# Minibinder design against a Burkholderiales LysR substrate-binding domain-containing protein

Target sequence: MTSSGYWASDSVAQYPELVTLPCYEWQHVMVVPRDHPLASVERVSLEQLAAEPLVSYHPSFTGRTRVDKAFAARHLTPNVVLEAIDSDVIKTYVRLGMGVGIVAEMAMREEPATSDLVARPLGALLGSNVTRIAFKRGAYLRNYVYAFSELLSERLSRKLIEKAMNGDSTDFGI

Starting binder, 80 residues: SPDEVREILDEFFSDVLLVGNISPEDAKRMLRAFIKVVRQYFGDEDNDEELAEYLEENEPERYRRMLDYMISVNRLLRSR

Computed backbone of the complex, before any changes:
Amino acid sequence: MTSSGYWASDSVAQYPELVTLPCYEWQHVMVVPRDHPLASVERVSLEQLAAEPLVSYHPSFTGRTRVDKAFAARHLTPNVVLEAIDSDVIKTYVRLGMGVGIVAEMAMREEPATSDLVARPLGALLGSNVTRIAFKRGAYLRNYVYAFSELLSERLSRKLIEKAMNGDSTDFGI
Amino acid sequence: SPDEVREILDEFFSDVLLVGNISPEDAKRMLRAFIKVVRQYFGDEDNDEELAEYLEENEPERYRRMLDYMISVNRLLRSR
């Protein structure tokens, strides 16, 4: 049994109880109404985003950390007017004209082509994010766990997971 | 039953979770993938389809539970 202090003092590479694998990469997008001035800007800058009221994820999400670090590196203080734990709440506030949204690109995947919202990639400004899947080391993984993993990412084949669980993969970085 | 669903979710997600750079979309993705697994691996009977429908209808509650768990674990890992 591992105490929480043991976890807090270490990088992912120093958590011997976990086997992790890259699951998928994603970038943030800017979300605005179609008639918003930034909707037509070819390359939005961090300075332009900092000048807008922003509707963003709650700081509890590590994806938000990349956004915060990008602004801090440029010595910008963004005007975050709303923090949410649900991308649909962010989109609702953007529709109401309350600010410019910053969400994971996956949140816009199901938006219809007729949507009143426009999404613009922010990867050039913010970089990419990697979500990893983690398993308990030594766990017996049932067949439906392998199926679940492959549904999350086609790269998570049974063979790859079995190799990682048997100690053949040691990359626990990020 | 609701208690059986809770036990299945708790057991399943005690052995697997998403870490690293996370967003609220990860919890949705995990729940949706789990529902597909239920239909695929346990869906030979009417009860399994009712389970999948129950999970879909109660997705906000289960989504919130997964979010809380993911946030807790990832906060410990963020100490880097």

The site included an exposed target strand (V130 to K136), a hydrophobic helix face (Y144, F148, L151, L152), and an aromatic patch (Y57, F61) near the acidic D86 and D88. The binder met it with three helices and a short strand. All structures and outcomes were computed rather than measured, so every effect on binding is a prediction.

Each mutant was compared with the parent sequence, meaning the best design up to that point.

## L17P

With L17P applied, predicted binding weakened sharply. L17, in the binder's strand, had formed a backbone hydrogen bond with target A134, and the mutant could not be placed reliably on the target. Proline lacks an amide hydrogen and restricts the backbone, so it probably disrupted the strand pairing.

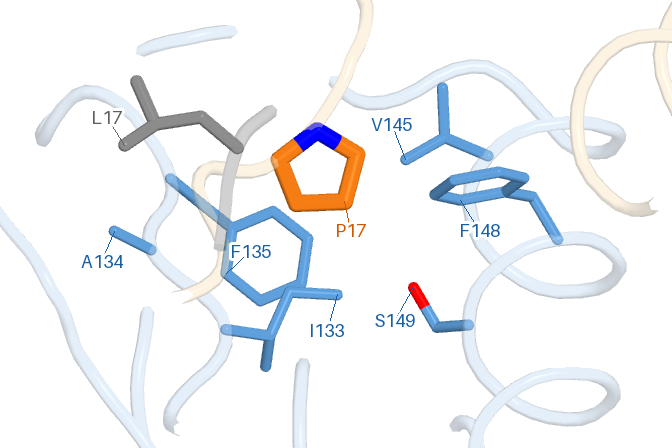
L17P overlaid on the parent pose near target I133, A134 and F135, with the old side chain gray, the new one orange and target residues blue. These views use one predicted model apiece and draw its polar contacts as dashes; the text counts only contacts that most of the models share.

## S14N/M30I/A33I

S14N/M30I/A33I in the binder was predicted to weaken binding. Position 14 in helix 1 made no stable contact either way. In helix 2, both isoleucines kept target F148, and I33 touched L152 as well as L151. However, the pose shifted, and binder F13, V16 and L18 lost contact with target F148, F135 and T131, respectively. The β-branched side chains may have fitted this helix face poorly, though no replacement was tested alone.

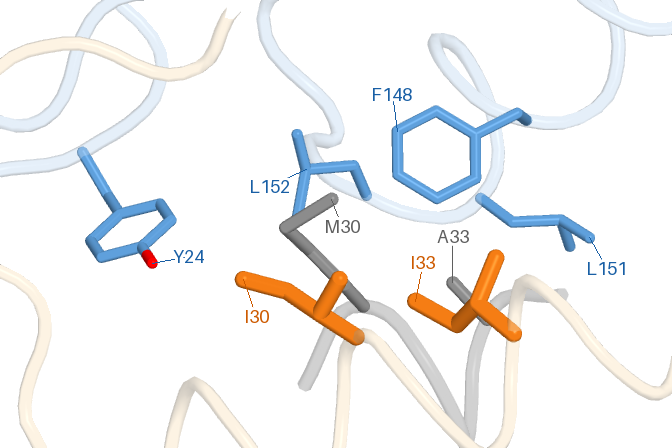
A33I and M30I beside target Y24, F148, L151 and L152.

## L18Y/E25L/Y63W

The computed verdict on L18Y/E25L/Y63W was strongly destabilizing for binding. Binder L18 had rested against target C23, T131, I133 and L152. Binder E25 had hydrogen-bonded to target S87 and touched M106 and A107, while binder Y63 only grazed target I85 and D86. The mutant had no dependable pose. Crowding at position 18 or a lost hydrogen bond at 25 could explain this, but the effects could not be separated.

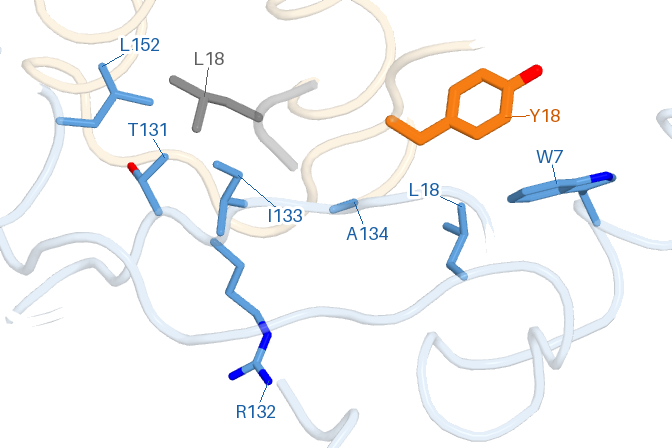
L18Y overlaid on the parent pose, with target T131, I133 and L152.

## P24I

When P24I was applied, the modelled interaction became far weaker. P24, at the start of binder helix 2, had nestled against target Y57, F61 and I85, and no reliable pose emerged with isoleucine. Proline's compact ring likely suited both the first turn of the helix and the aromatic patch.

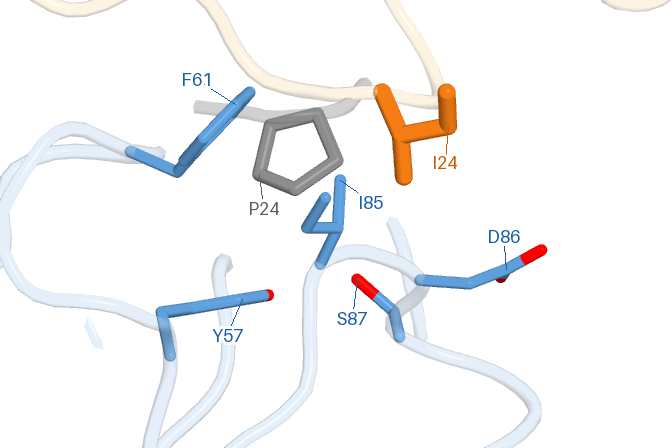
P24I among target Y57, F61 and I85.

## N21K/I22L/L77S

N21K/I22L/L77S left predicted binding about as it was. In the binder's loop, K21 gained a salt bridge to target D10, while L22 kept its backbone bonds to target T62 and G63 but lost F61. In helix 3, S77 lost target Y15. That helix also gave up packing on target S60, F61 and I85, while its R64 gained a salt bridge to target D86. Polar gains may have offset the lost packing.

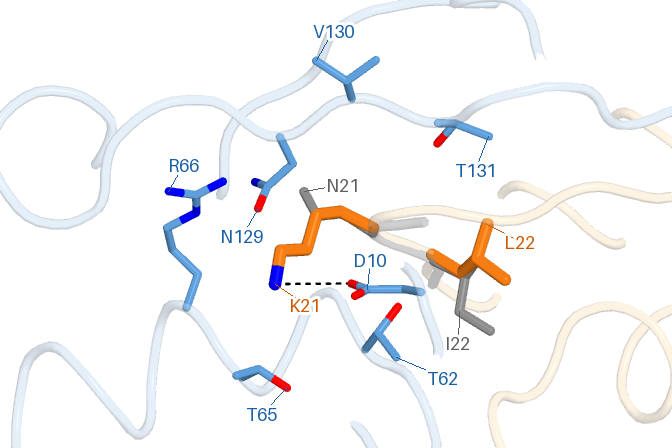
N21K and I22L near target D10, T62, N129 and V130.

## L77I

L77I was computed to be neutral for binding. Isoleucine kept the contact with target Y15, adding a backbone hydrogen bond to it and packing against target L18. These additions near the binder's C-terminus apparently mattered little.

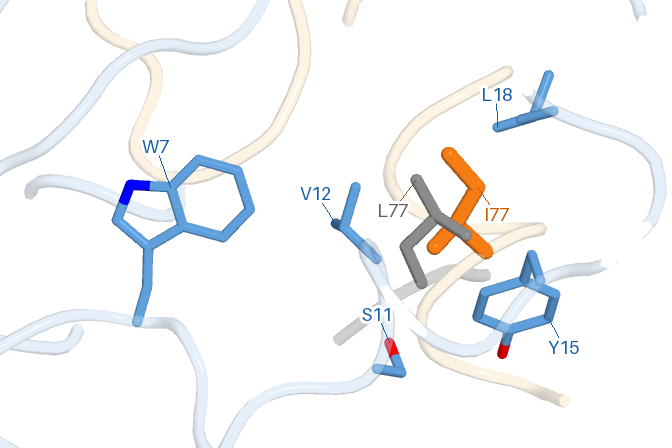
L77I beside target Y15 and L18.

## N21M

With N21M, binding was expected to persist largely unchanged. Methionine gave up asparagine's side-chain hydrogen bond to target V130, kept the backbone bonds to V130 and T131, and lay against T62, R66, N129 and V130. This loop position seemed to accept quite different side chains.

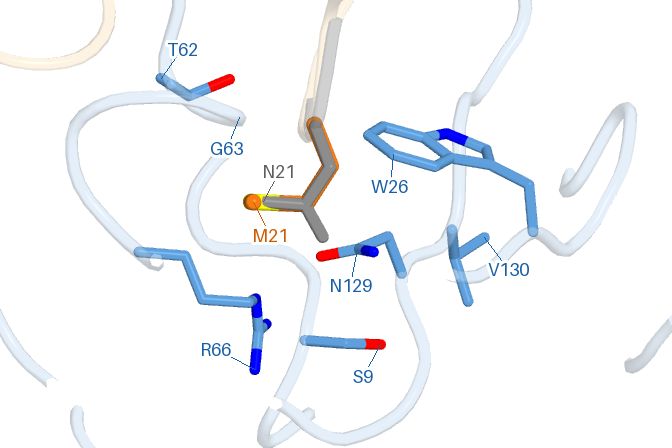
N21M near target T62, R66, N129 and V130.

## I71A

I71A in the binder weakened predicted binding. I71 in helix 3 had leaned on target S60 and F61, whereas alanine made no lasting contact. Binder R64 also lost target I85. The larger side chain probably helped seat helix 3, perhaps partly by supporting the binder's own fold.

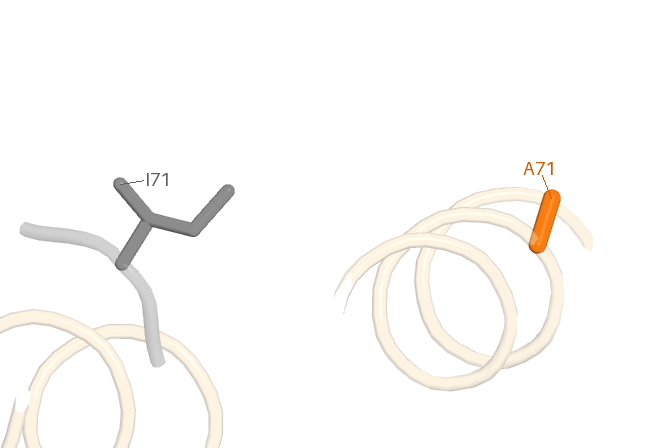
I71A, with the parent binder overlaid on the mutant's pose.

## K28F

The prediction for K28F was strongly destabilizing for binding. K28 in helix 2 had formed a salt bridge with target D88, and phenylalanine found no steady partner. Binder N21, I22 and S23 also lost interactions with target V130, F61 and Y57, respectively. A positive charge facing the acidic patch likely helped position this whole region.

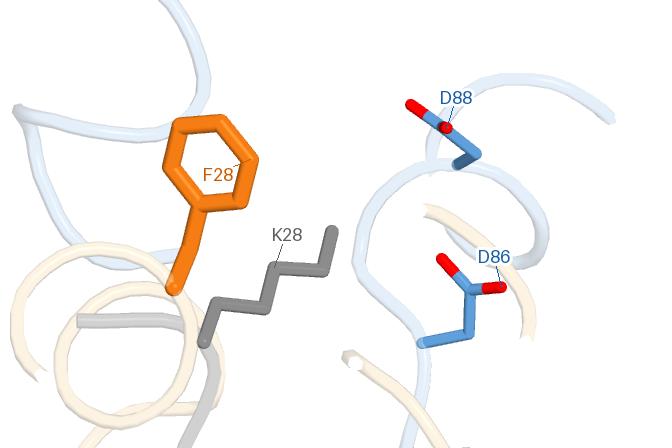
K28F opposite target D86 and D88.

## L76M

When L76M was applied, modelled binding stayed about the same. L76 in helix 3 had only brushed target Y15, and methionine made no stable contact, so there was probably little to lose.

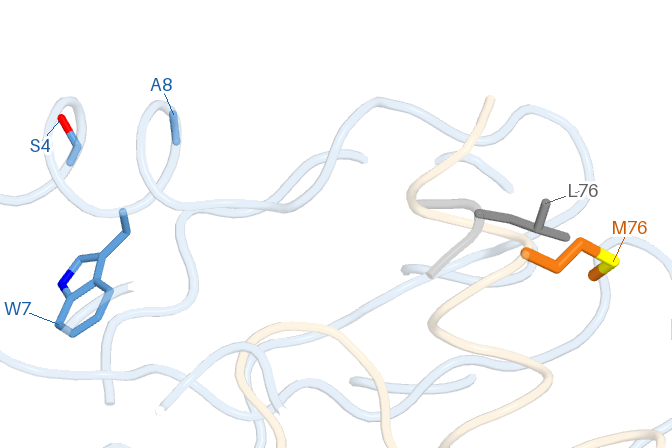
L76M near target S4, W7 and A8.

## L17M

L17M in the binder was predicted to strengthen binding, and this mutant became the parent sequence. Methionine retained leucine's backbone hydrogen bond with target A134, consistent with a need for regular strand pairing here. The unchanged contact did not explain the gain.

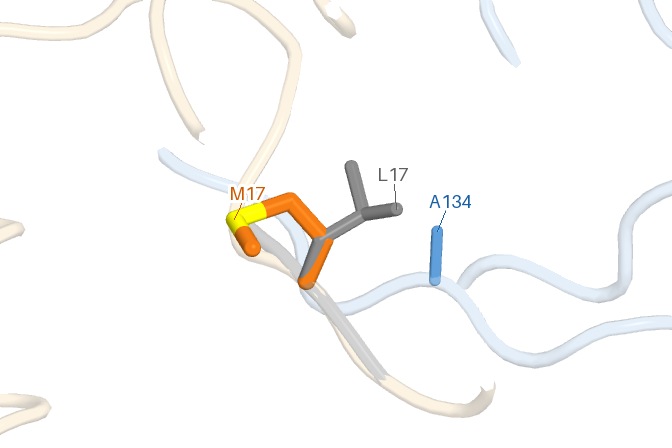
L17M beside target A134.

## V19I

The computed verdict on V19I was neutral, and the replacement was not kept. Isoleucine preserved the strand's backbone bond to target R132 and its contact with A134, but traded packing on R132 for D10, V12 and A13. Elsewhere, the binder gained contacts with target Y6 and lost backbone bonds to V130 and K136, possibly an even exchange.

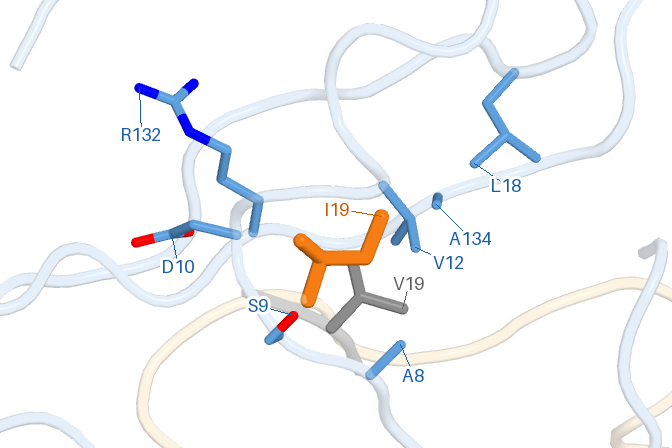
V19I near target D10, V12, R132 and A134.

## D15N

With D15N applied, predicted binding strengthened, and the replacement joined L17M in the parent sequence. D15, at the end of helix 1, had scarcely reached target A134, F135 and K136. Asparagine formed a backbone-to-backbone hydrogen bond with K136 and touched A139, although binder S14 lost its own bond to K136. Target Y144 now met binder I8 instead of F12. Removing the charge may have let this segment settle closer to the target strand.

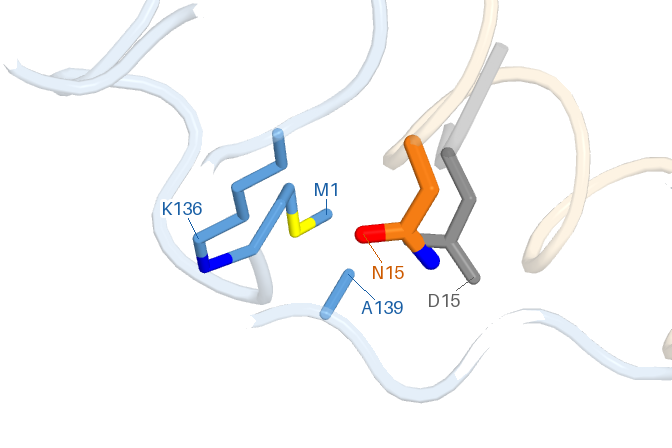
D15N beside target K136 and A139.

## F12I/V19I/S23T

F12I/V19I/S23T improved modelled binding, and all three replacements entered the parent sequence. Each kept its target partners: F148 for I12, R132 and A134 for I19, and W26 and Y57 for T23. Binder E11 and N15 gained packing on target Y144 and L141, respectively. The bond to target K136 passed back from binder N15 to S14, and binder N21 lost its hydrogen bonds to target V130. A subtly better fit was plausible, but no single replacement could be credited. V19I alone had been neutral in an earlier parent sequence.

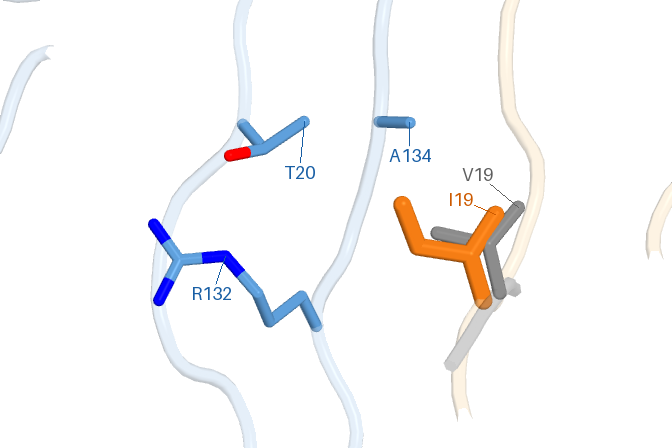
V19I near target T20, R132 and A134.

## V37A/Y41N/L77V

V37A/Y41N/L77V was computed to be destabilizing for binding. In binder helix 2, A37 kept target F148 but lost A147, and N41 hardly reached Y144, against which the tyrosine had packed. Binder V77 kept target Y15 but lost L18. All three side chains shrank, so reduced packing was a likely cause, though their individual shares were unknown.

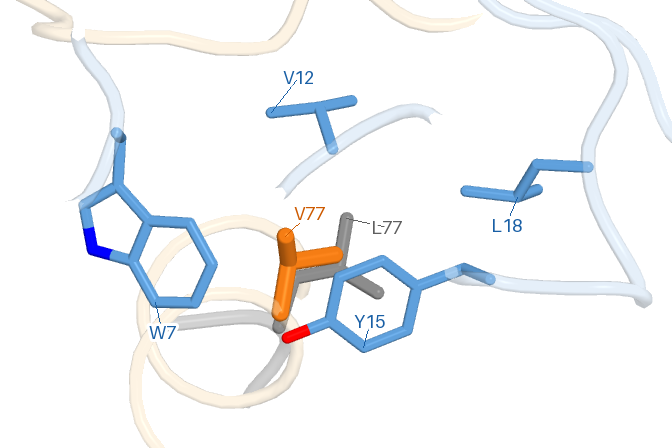
L77V beside target Y15 and L18.

## Y41E

With Y41E, binding was expected to hold about steady. Glutamate still lay against target Y144, suggesting that its methylene groups could stand in for the aromatic ring at this end of helix 2.

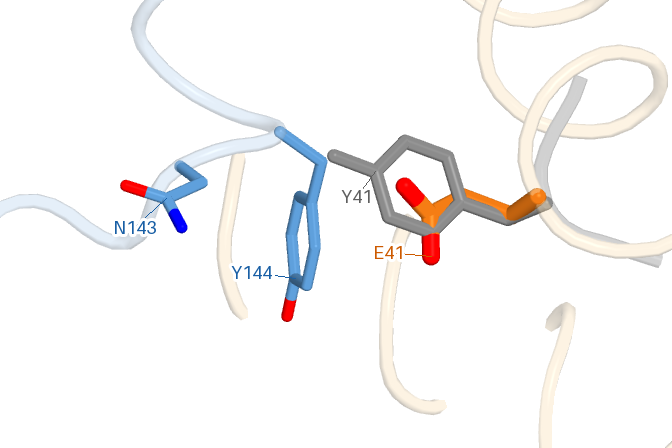
Y41E beside target N143 and Y144.

## E11K

E11K in the binder left predicted binding essentially as it was. E11 in helix 1 had touched target R142 and Y144. Lysine kept Y144 but brought a positive charge near R142, a repulsion that solvent and side-chain flexibility may have softened.

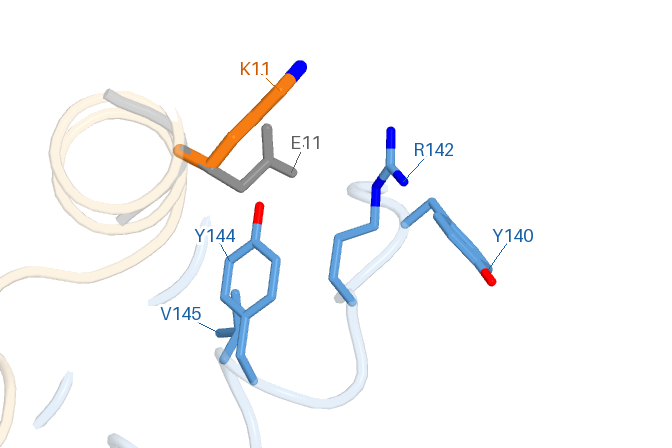
E11K near target R142 and Y144.

## Final design: F12I/D15N/L17M/V19I/S23T

The best design carried these five replacements and was predicted to bind far better than the starting binder, with a confidently modelled interface.

Final sequence: SPDEVREILDEIFSNVMLIGNITPEDAKRMLRAFIKVVRQYFGDEDNDEELAEYLEENEPERYRRMLDYMISVNRLLRSR

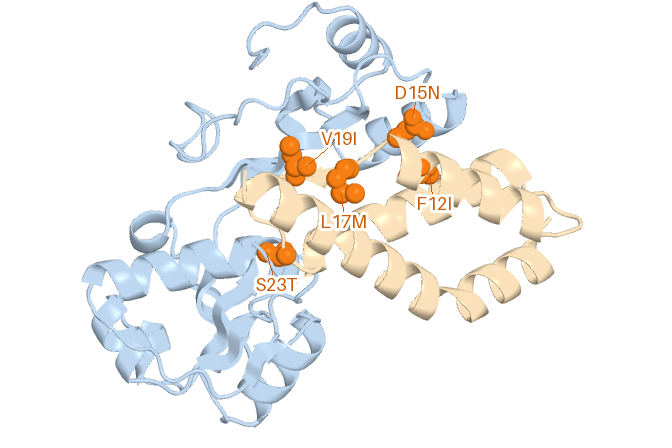
The final complex, with the target pale blue, the binder pale orange and the side chains changed from the start shown as orange spheres.

## What the target wanted from a binder

The predictions favored a binder strand at positions 17 to 19, paired through its backbone with target R132 and A134. Methionine was preferred at 17, with leucine retained at 18 and a branched aliphatic residue at 19. Just before the strand, neutral asparagine at 15 did better than aspartate.

They also favored compact P24 against target Y57, F61 and I85, positive K28 facing target D86 and D88, and a substantial hydrophobic residue at 71 against target F61. Nonpolar binder residues I12, V16, M30, A33 and V37 covered target F148. Binder positions 11, 21, 41, 76 and 77 tolerated the single replacements tried.

The modelling argued against proline at 17, isoleucine at 24, an aromatic in place of the charge at 28, and truncation at 71. On the less specific evidence of combined replacements, it also cautioned against β-branching at 30 and 33, enlarging 18 and 63 while making 25 nonpolar, and shrinking 37, 41 and 77 together.